User: The target is a protein from Candidatus Cloacimonadota that contains a ribosome maturation factor RimM PRC barrel domain. Where does my minibinder sit on it?

Target, possibly a single domain: MESSDLIGIGRLGGSDPDGFHRVLVKPRFRAFFEDVTSVFLIFNSHRVFYVTICERKVKDQKILVRFAEDGIEAERRLHKETIVAIDPVDMEEDETLDYLLGYKVIFAEQDLGEVRNYFHNNAQYVLEIEMPDGSELLVPFVDHYVQAVLEDPGVIALENVQDLIDLALTPTK

Starting binder: MVARFSKEGKLTEIVADDKDLRRLKRLIDREDREGVRELLKKLSVNGEVYNFERIYRFFKRILKNFN

A model of the two together, with the target as the first chain:
């Protein structure tokens, strides 16, 4: 069993007396790390903590963090190296759906319009689709409704959306 | 394996040997989420599972190629 499917973004240094650890973040992940709230600490392939960053600062170009949890420095000292890692899905979830704006939307070989906007409703992303008659169709961006996302040209093929379409065409509630 | 997860001051520590991990993988492959939840409760040090979705995703990822 391995933790190699998580993405290593850096290494964890020792803590100072105030509990701040230096994090040596790989250059390509520094922008991502500025906003991350939780990370994996991989001590070895059989020992992994998922921890919360409760405070961060930069001092002398060094990135310092304090974790909400106890025992991290004690555990770190038992291992040769501690990798700071993230689940790649969290990078994808932090990316916006801006790349879908303007995509053509189809269902049952019919043109349903195009993606005009999107939002997140505490559980999932929701696409705001402008249909050809100017009305708005809302479709959750999940596998149940989204059959495929094609590139060049940008097209979203939907499935299972007939009830949603019927609701969107119902006047006034 | 020891995996410790924190959320909002609540802690879940999962201790799993290779047999446990194989059981988890079988349940995850069948998408038996309730089975996974029940097994994780048994493997949890304090018998509780906080942040189930994070823990489920973690094991789904790391056990993808586990035998």
């Amino acid at each position: 069993m391995e933790s190699s499917d998580l993405i290593g973004i850096g290494r964890l240094g020792g803590s100072d007396p105030d509990g701040f650890h230096r994090v040596l973040v790989k250059p390509r992940f520094r922008a991502f790390f500025e906003d991350v709230t939780s990370v994996f600490l991989i001590f070895n392939s059989h020992r992994v903590f998922y921890v919360t960053i409760c405070e961060r600062k930069v001092k002398d170009q060094k990135i310092l963090v304090r974790f909400a949890e106890d025992g991290i420095e004690a555990e770190r000292r038992l291992h040769k190296e501690t990798i700071v890692a993230i689940d790649p899905v969290d990078m994808e979830e932090d990316e916006t759906l801006d790349y879908l704006l303007g995509y053509k939307v189809i269902f049952a070989e019919q043109d349903l319009g195009e993606v005009r906007n999107y939002f997140h409703n505490n559980a999932q992303y929701v696409l705001e689709i402008e249909m050809p008659d100017g009305s708005e169709l809302l479709v959750p961006f999940v596998d149940h409704y989204v059959q495929a996302v094609l590139e060049d040209p940008g097209v979203i093929a939907l499935e299972n959306v007939q009830d949603l379409i019927d609701l969107a065409l119902t006047p006034t509630k | 394996m020891v995996a410790r997860f924190s959320k909002e001051g609540k802690l879940t520590e999962i201790v799993a040997d290779d047999k446990d991990l194989r059981r988890l993988k079988r349940l995850i492959d069948r998408e038996d989420r309730e089975g996974v939840r029940e097994l994780l409760k048994k493997l949890s040090v304090n018998g509780e599972v906080y942040n189930f979705e994070r823990i489920y995703r973690f094991f789904k990822r790391i056990l993808k190629n586990f035998n």

Reply: It sits along an exposed target strand, His46 to Tyr50, beside hydrophobic Leu6 and Phe40 and acidic Asp5 and Asp87. The binder's first strand pairs with that edge through backbone hydrogen bonds, and its third helix covers the neighboring surface. All structures and outcomes here are computed predictions, not laboratory measurements. Each mutant is compared with the template, the best design so far.

User: What happens on changing binder arginine 4 to serine?

Reply: The mutant ranks far lower. Arg4 pairs with the backbone of target Val48 and Tyr50, lies against Phe49 and hydrogen bonds to the Asp70 backbone. With serine, the binder has no reliable placement, which suggests that the long side chain matters as well as the backbone.

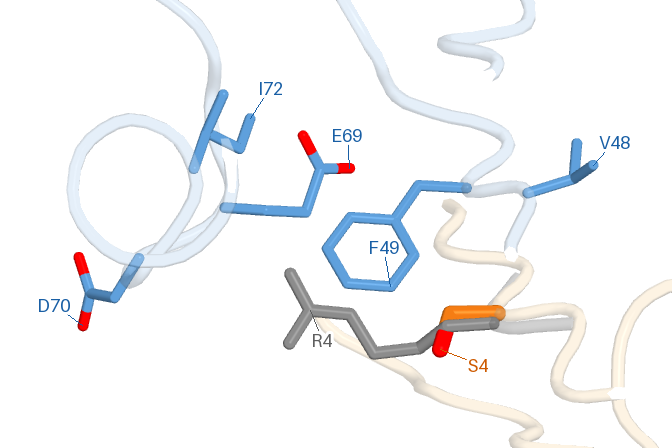
Arginine 4 to serine near target Phe49 and Asp70, with the old side chain gray, the new one orange and target residues blue. Dashes in these pictures mark polar contacts in a single prediction; the text follows the consensus of the predictions, so the two can differ.

User: And methionine 1 to aspartate with arginine 61 to asparagine?

Reply: That is a large predicted loss. Binder Met1 rests on target His46, while Arg61 meets target Asp5 and Pro88 and forms a salt bridge with Asp87. The mutant's pose is uncertain. A more negative binder may suit this acidic site poorly, but neither mutation is isolated.

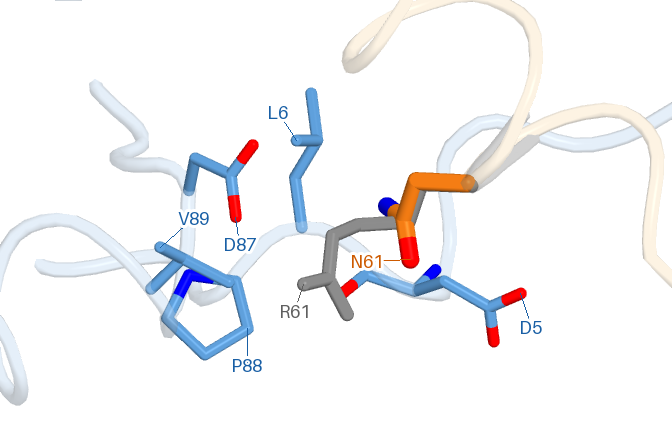
Arginine 61 to asparagine, overlaid on the template pose near target Asp5, Asp87 and Pro88.

User: What about asparagine 51 to leucine with phenylalanine 66 to leucine?

Reply: This pair is predicted to bind better and becomes the template. Binder Asn51 only grazes target Tyr50, and Phe66 has no lasting contact. Neither leucine holds a steady contact either. The pose shifts, but the contacts do not explain the gain.

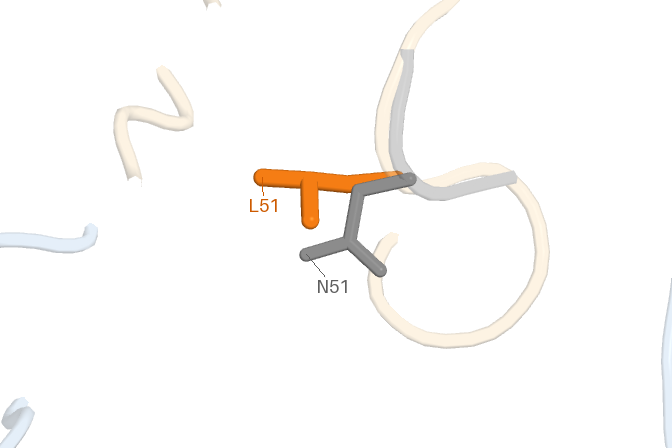
Asparagine 51 to leucine, with the old binder overlaid on the new pose and no target residue near enough to draw.

User: Phenylalanine 52 to glutamate with glutamate 53 to tyrosine?

Reply: Together they are computed to be strongly unfavorable. Neither original residue steadily touches the target, yet the mutant cannot be placed with confidence. The change might disturb the binder's third helix, where both sit.

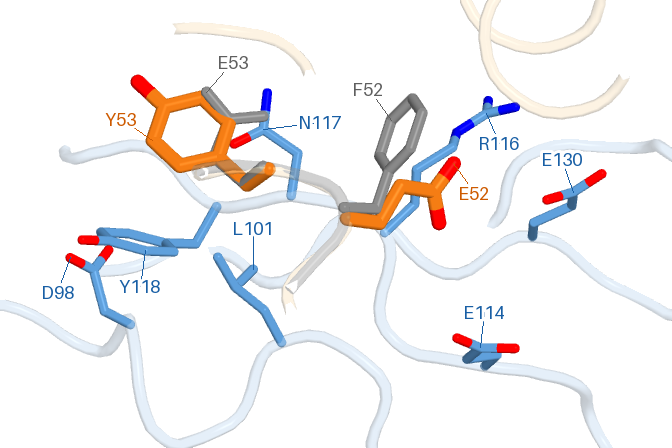
Phenylalanine 52 to glutamate and glutamate 53 to tyrosine, overlaid on the template pose near target Leu101, Arg116 and Tyr118.

User: How about valine 2 to leucine with glutamate 53 to methionine?

Reply: This mutant ranks far lower. Binder Val2 pairs with target His46 and Val48 and leans on Arg47, whereas Glu53 has no stable target partner. No dependable pose emerges. Leucine lacks valine's strand-favoring beta branch, though the mutation at 53 could also be responsible.

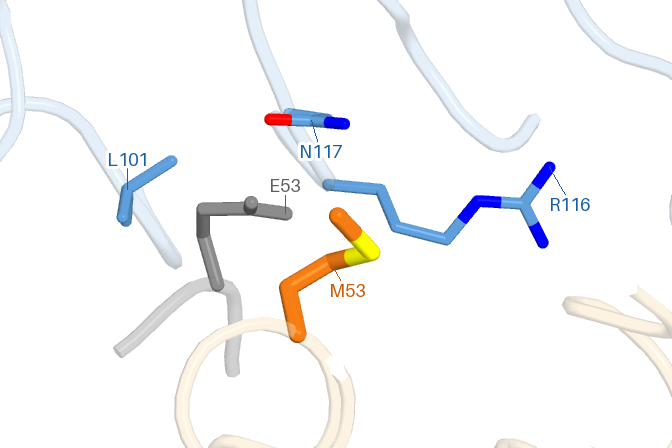
Glutamate 53 to methionine, overlaid on the template pose near target Leu101, Arg116 and Asn117.

User: What does arginine 61 to tyrosine do?

Reply: On this template it is expected to hurt badly. It removes Arg61's salt bridge to target Asp87, and the binder's position becomes uncertain. This version of the interface may depend on that charge pair.

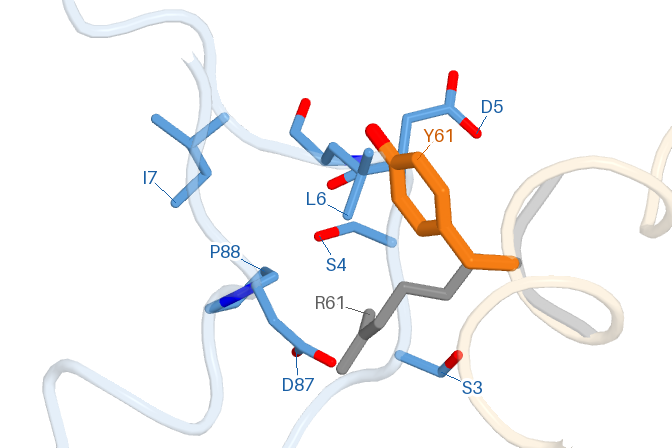
Arginine 61 to tyrosine, overlaid on the template pose near target Asp5, Leu6 and Asp87.

User: And arginine 54 to valine?

Reply: It is a predicted gain, and Val54 joins the template. Arg54, in the third helix, lies against target Tyr50, hydrogen bonds to it, and forms salt bridges with Asp87, Asp90 and Asp98. Valine keeps only the packing against Tyr50, and the pose shifts. A compact hydrophobic group may let the helix settle better, and exposed salt bridges often contribute less than their appearance suggests.

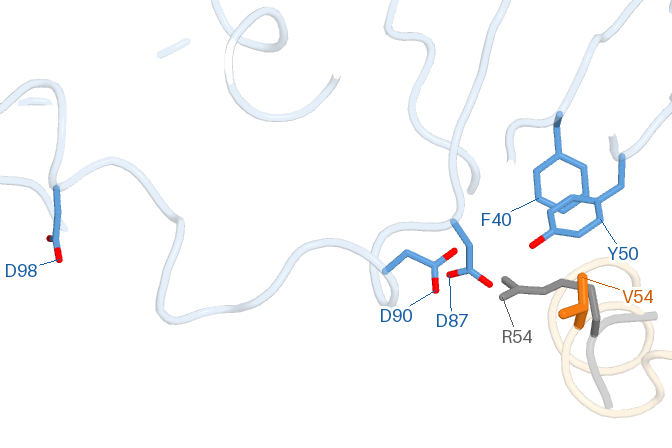
Arginine 54 to valine near target Tyr50, Asp87, Asp90 and Asp98.

User: What of glutamate 8 to arginine, phenylalanine 58 to tyrosine and arginine 61 to proline?

Reply: The combination is predicted to bind far worse. Binder Glu8 just brushes target Thr52, but Phe58 nestles among target Leu6, Phe40 and Val48, and Arg61 pairs with target Asp87. The mutant lacks a trustworthy pose. Proline may break the helix, and a hydroxyl may fit the hydrophobic patch poorly, but these effects cannot be separated.

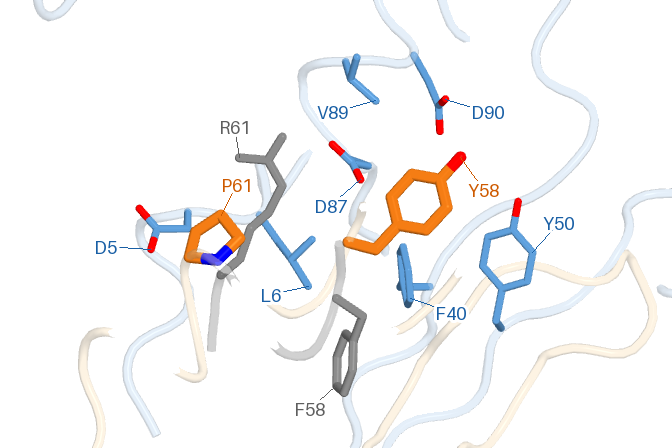
Arginine 61 to proline and phenylalanine 58 to tyrosine, overlaid on the template pose near target Leu6, Phe40 and Asp87.

User: Valine 2 to threonine, leucine 11 to tyrosine and arginine 61 to tyrosine?

Reply: This mutant ranks higher, and all three mutations enter the template. Thr2 keeps valine's strand pairing and packing and adds a hydrogen bond to target Arg47. Binder position 11 has no steady target contact before or after. Tyr61 trades the salt bridge with target Asp87 for a hydrogen bond, still covers Asp5 and Pro88, and also reaches Ser4 and Leu6. Elsewhere, binder Glu13 gains a salt bridge to target Arg47, and binder Arg4 and Lys64 gain hydrogen bonds to the backbones of target Asp70 and Ser4, respectively.

Tyr61 alone is a large predicted loss on the earlier template, so its effect seems to depend on context, perhaps Val54 or the accompanying mutations. No single mutation can take the credit.

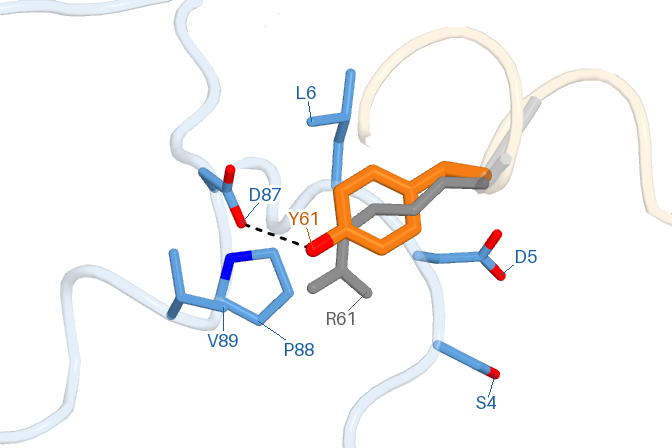
Arginine 61 to tyrosine among target Ser4, Asp5, Leu6, Asp87 and Pro88.

User: How does arginine 57 to methionine fare?

Reply: It is computed to be highly unfavorable. Binder Arg57 forms a salt bridge with target Asp87 and touches Val89. Methionine offers length without charge, and no clear pose results. With the arginines at 54 and 61 gone, this charge may be especially important.

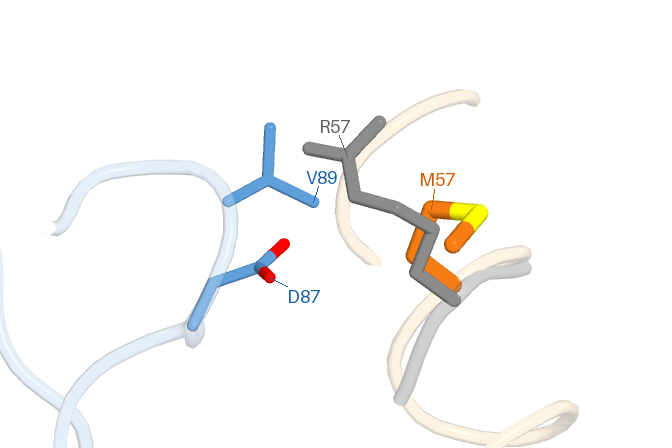
Arginine 57 to methionine beside target Asp87 and Val89.

User: And tyrosine 61 to glutamine?

Reply: A large predicted loss follows. The ring spreads across target Ser4, Asp5, Leu6, Asp87 and Pro88, whereas glutamine only skims that area. Binder Lys64 also loses its bond to the target Ser4 backbone. Glutamine can form hydrogen bonds, so the missing feature is probably the broad aromatic surface.

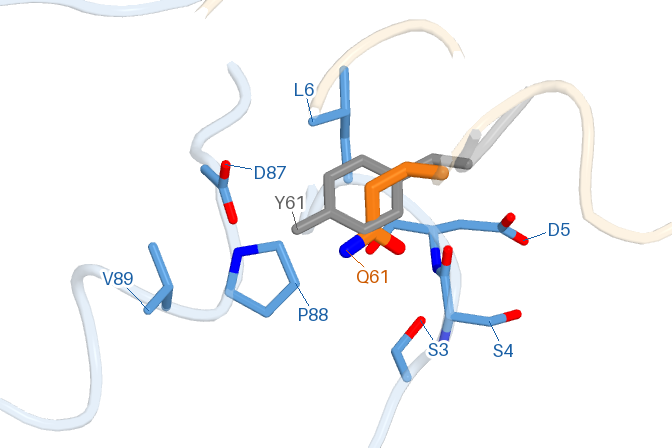
Tyrosine 61 to glutamine near target Ser4, Asp5, Asp87 and Pro88.

User: Methionine 1 to tyrosine with arginine 4 to proline?

Reply: That mutant is predicted to bind much worse. In the template, Met1 touches target His46 and Arg4 pairs with the target strand, but the mutant has no convincing placement. Proline lacks the backbone amide hydrogen needed for that pairing, a plausible cause, although Tyr1 may contribute.

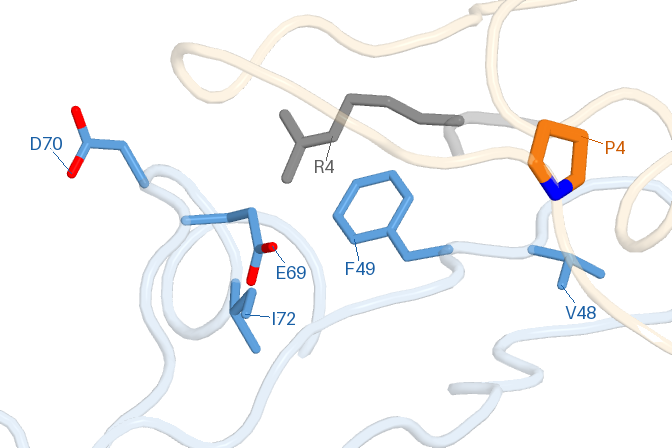
Arginine 4 to proline, overlaid on the template pose near target Val48, Phe49 and Asp70.

User: What about serine 6 to leucine with tyrosine 61 to serine?

Reply: These are expected to hurt greatly. Binder Ser6 pairs with target Tyr50 and sits against Glu69, while Tyr61 spans the surface from target Ser4 to Pro88. The new pose is unreliable. Leucine may crowd the end of the strand, and serine is probably too small to replace the ring.

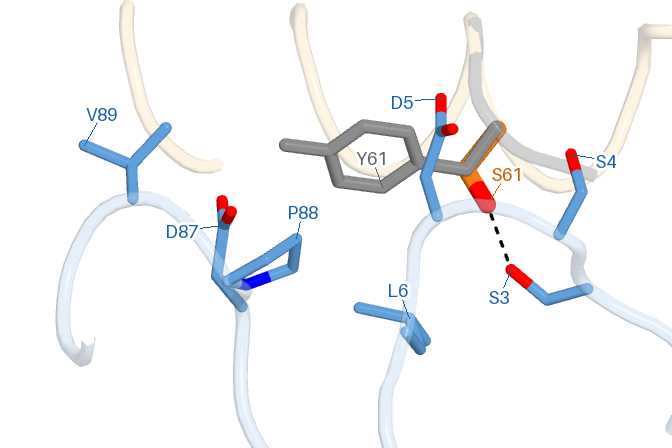
Tyrosine 61 to serine near target Asp5, Leu6, Asp87 and Pro88.

User: Tyrosine 61 to glutamate with lysine 64 to glutamine?

Reply: The pair ranks far lower. Glu61 retains contact with target Asp5 and Pro88 but puts a negative charge near Asp87. Binder Lys64 hydrogen bonds to target Ser4 and forms a salt bridge with Asp5, whereas Gln64 only touches and hydrogen bonds to Asp5. Both mutations probably worsen the charge match.

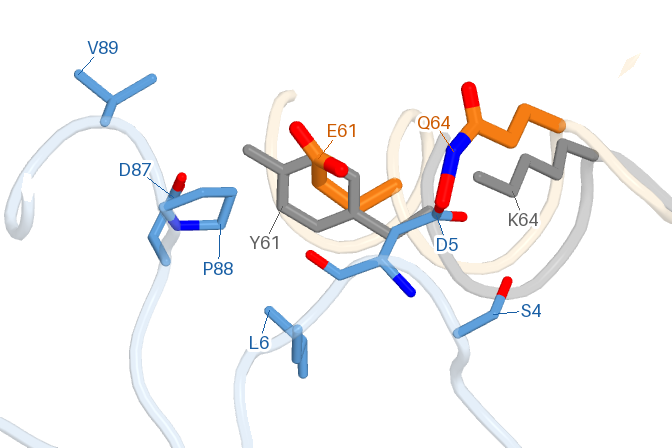
Tyrosine 61 to glutamate and lysine 64 to glutamine near target Ser4, Asp5 and Asp87.

User: And alanine 3 to serine?

Reply: It is computed to be unfavorable, though less severely. Binder Ala3 scarcely reaches target Val48. Serine makes fuller contact, but binder Glu13 loses its salt bridge to target Arg47. A hydroxyl may be a poor partner for the hydrophobic valine.

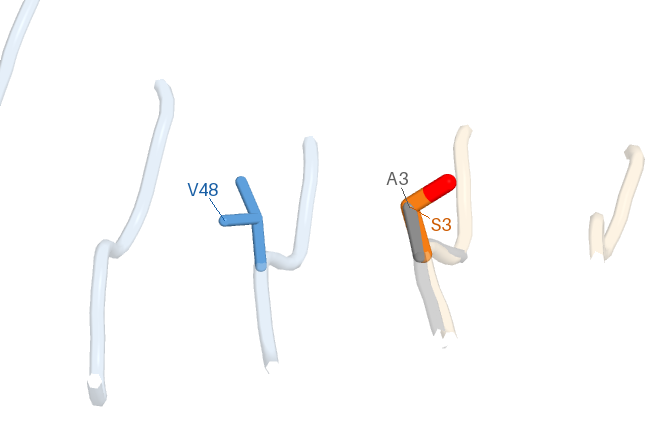
Alanine 3 to serine beside target Val48.

User: Phenylalanine 5 to tyrosine with lysine 64 to proline?

Reply: The predicted loss is large. Binder Phe5 lies against target Phe40 and Tyr50, and Lys64 engages target Ser4 and Asp5. The mutant finds no well-defined position. A buried hydroxyl, a distorted helix or the missing charge could each contribute.

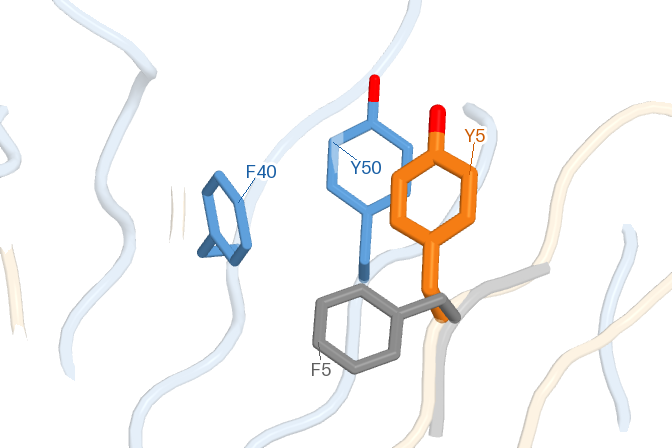
Phenylalanine 5 to tyrosine, overlaid on the template pose beside target Phe40 and Tyr50.

User: How about methionine 1 to tyrosine with lysine 64 to methionine?

Reply: This mutant is predicted to bind far worse. Tyr1 keeps the contact with target His46 and adds Ser45. Met64 still touches target Ser4 but loses lysine's hydrogen bonds there and its salt bridge to Asp5. Those polar losses are a likely cause, though neither mutation appears alone.

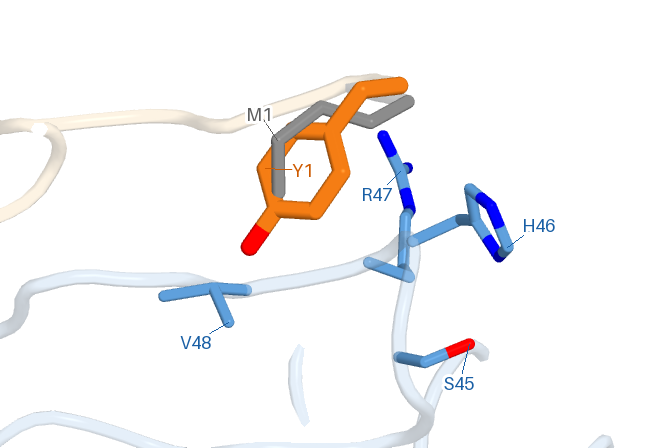
Methionine 1 to tyrosine near target Ser45 and His46.

User: Which design ranks highest overall?

Reply: The template carrying Thr2, Tyr11, Leu51, Val54, Tyr61 and Leu66. It ranks far above the start, and its predicted interface is confident.

Its sequence: MTARFSKEGKYTEIVADDKDLRRLKRLIDREDREGVRELLKKLSVNGEVYLFEVIYRFFKYILKNLN

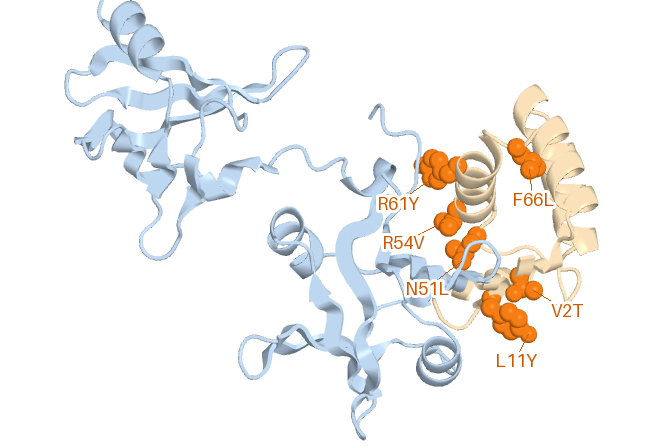
The whole final complex, with the target pale blue, the binder pale orange and side chains that differ from the start as orange spheres.

User: What does this target want from a binder?

Reply: The predictions favor a strand that pairs with target His46, Val48 and Tyr50 through binder positions 2, 4 and 6. The best design has beta-branched threonine at 2, long arginine at 4 and small serine at 6, with alanine at 3 and Glu13 facing target Arg47. Hydrophobic binder residues cover the middle of the site: Phe5 and Phe58 share target Phe40, while Leu51 and compact Val54 meet target Tyr50.

At the acidic rim, they favor positive side chains at binder 57 and, less certainly, 64, facing target Asp87 and Asp5. Tyrosine fits at 61 in this final context. They disfavor shortening Arg4, neutralizing Arg57, serine at 3 and glutamine in place of Tyr61. Combined mutants also argue against proline in the contacting strand or helix, and against negative charge near target Asp87.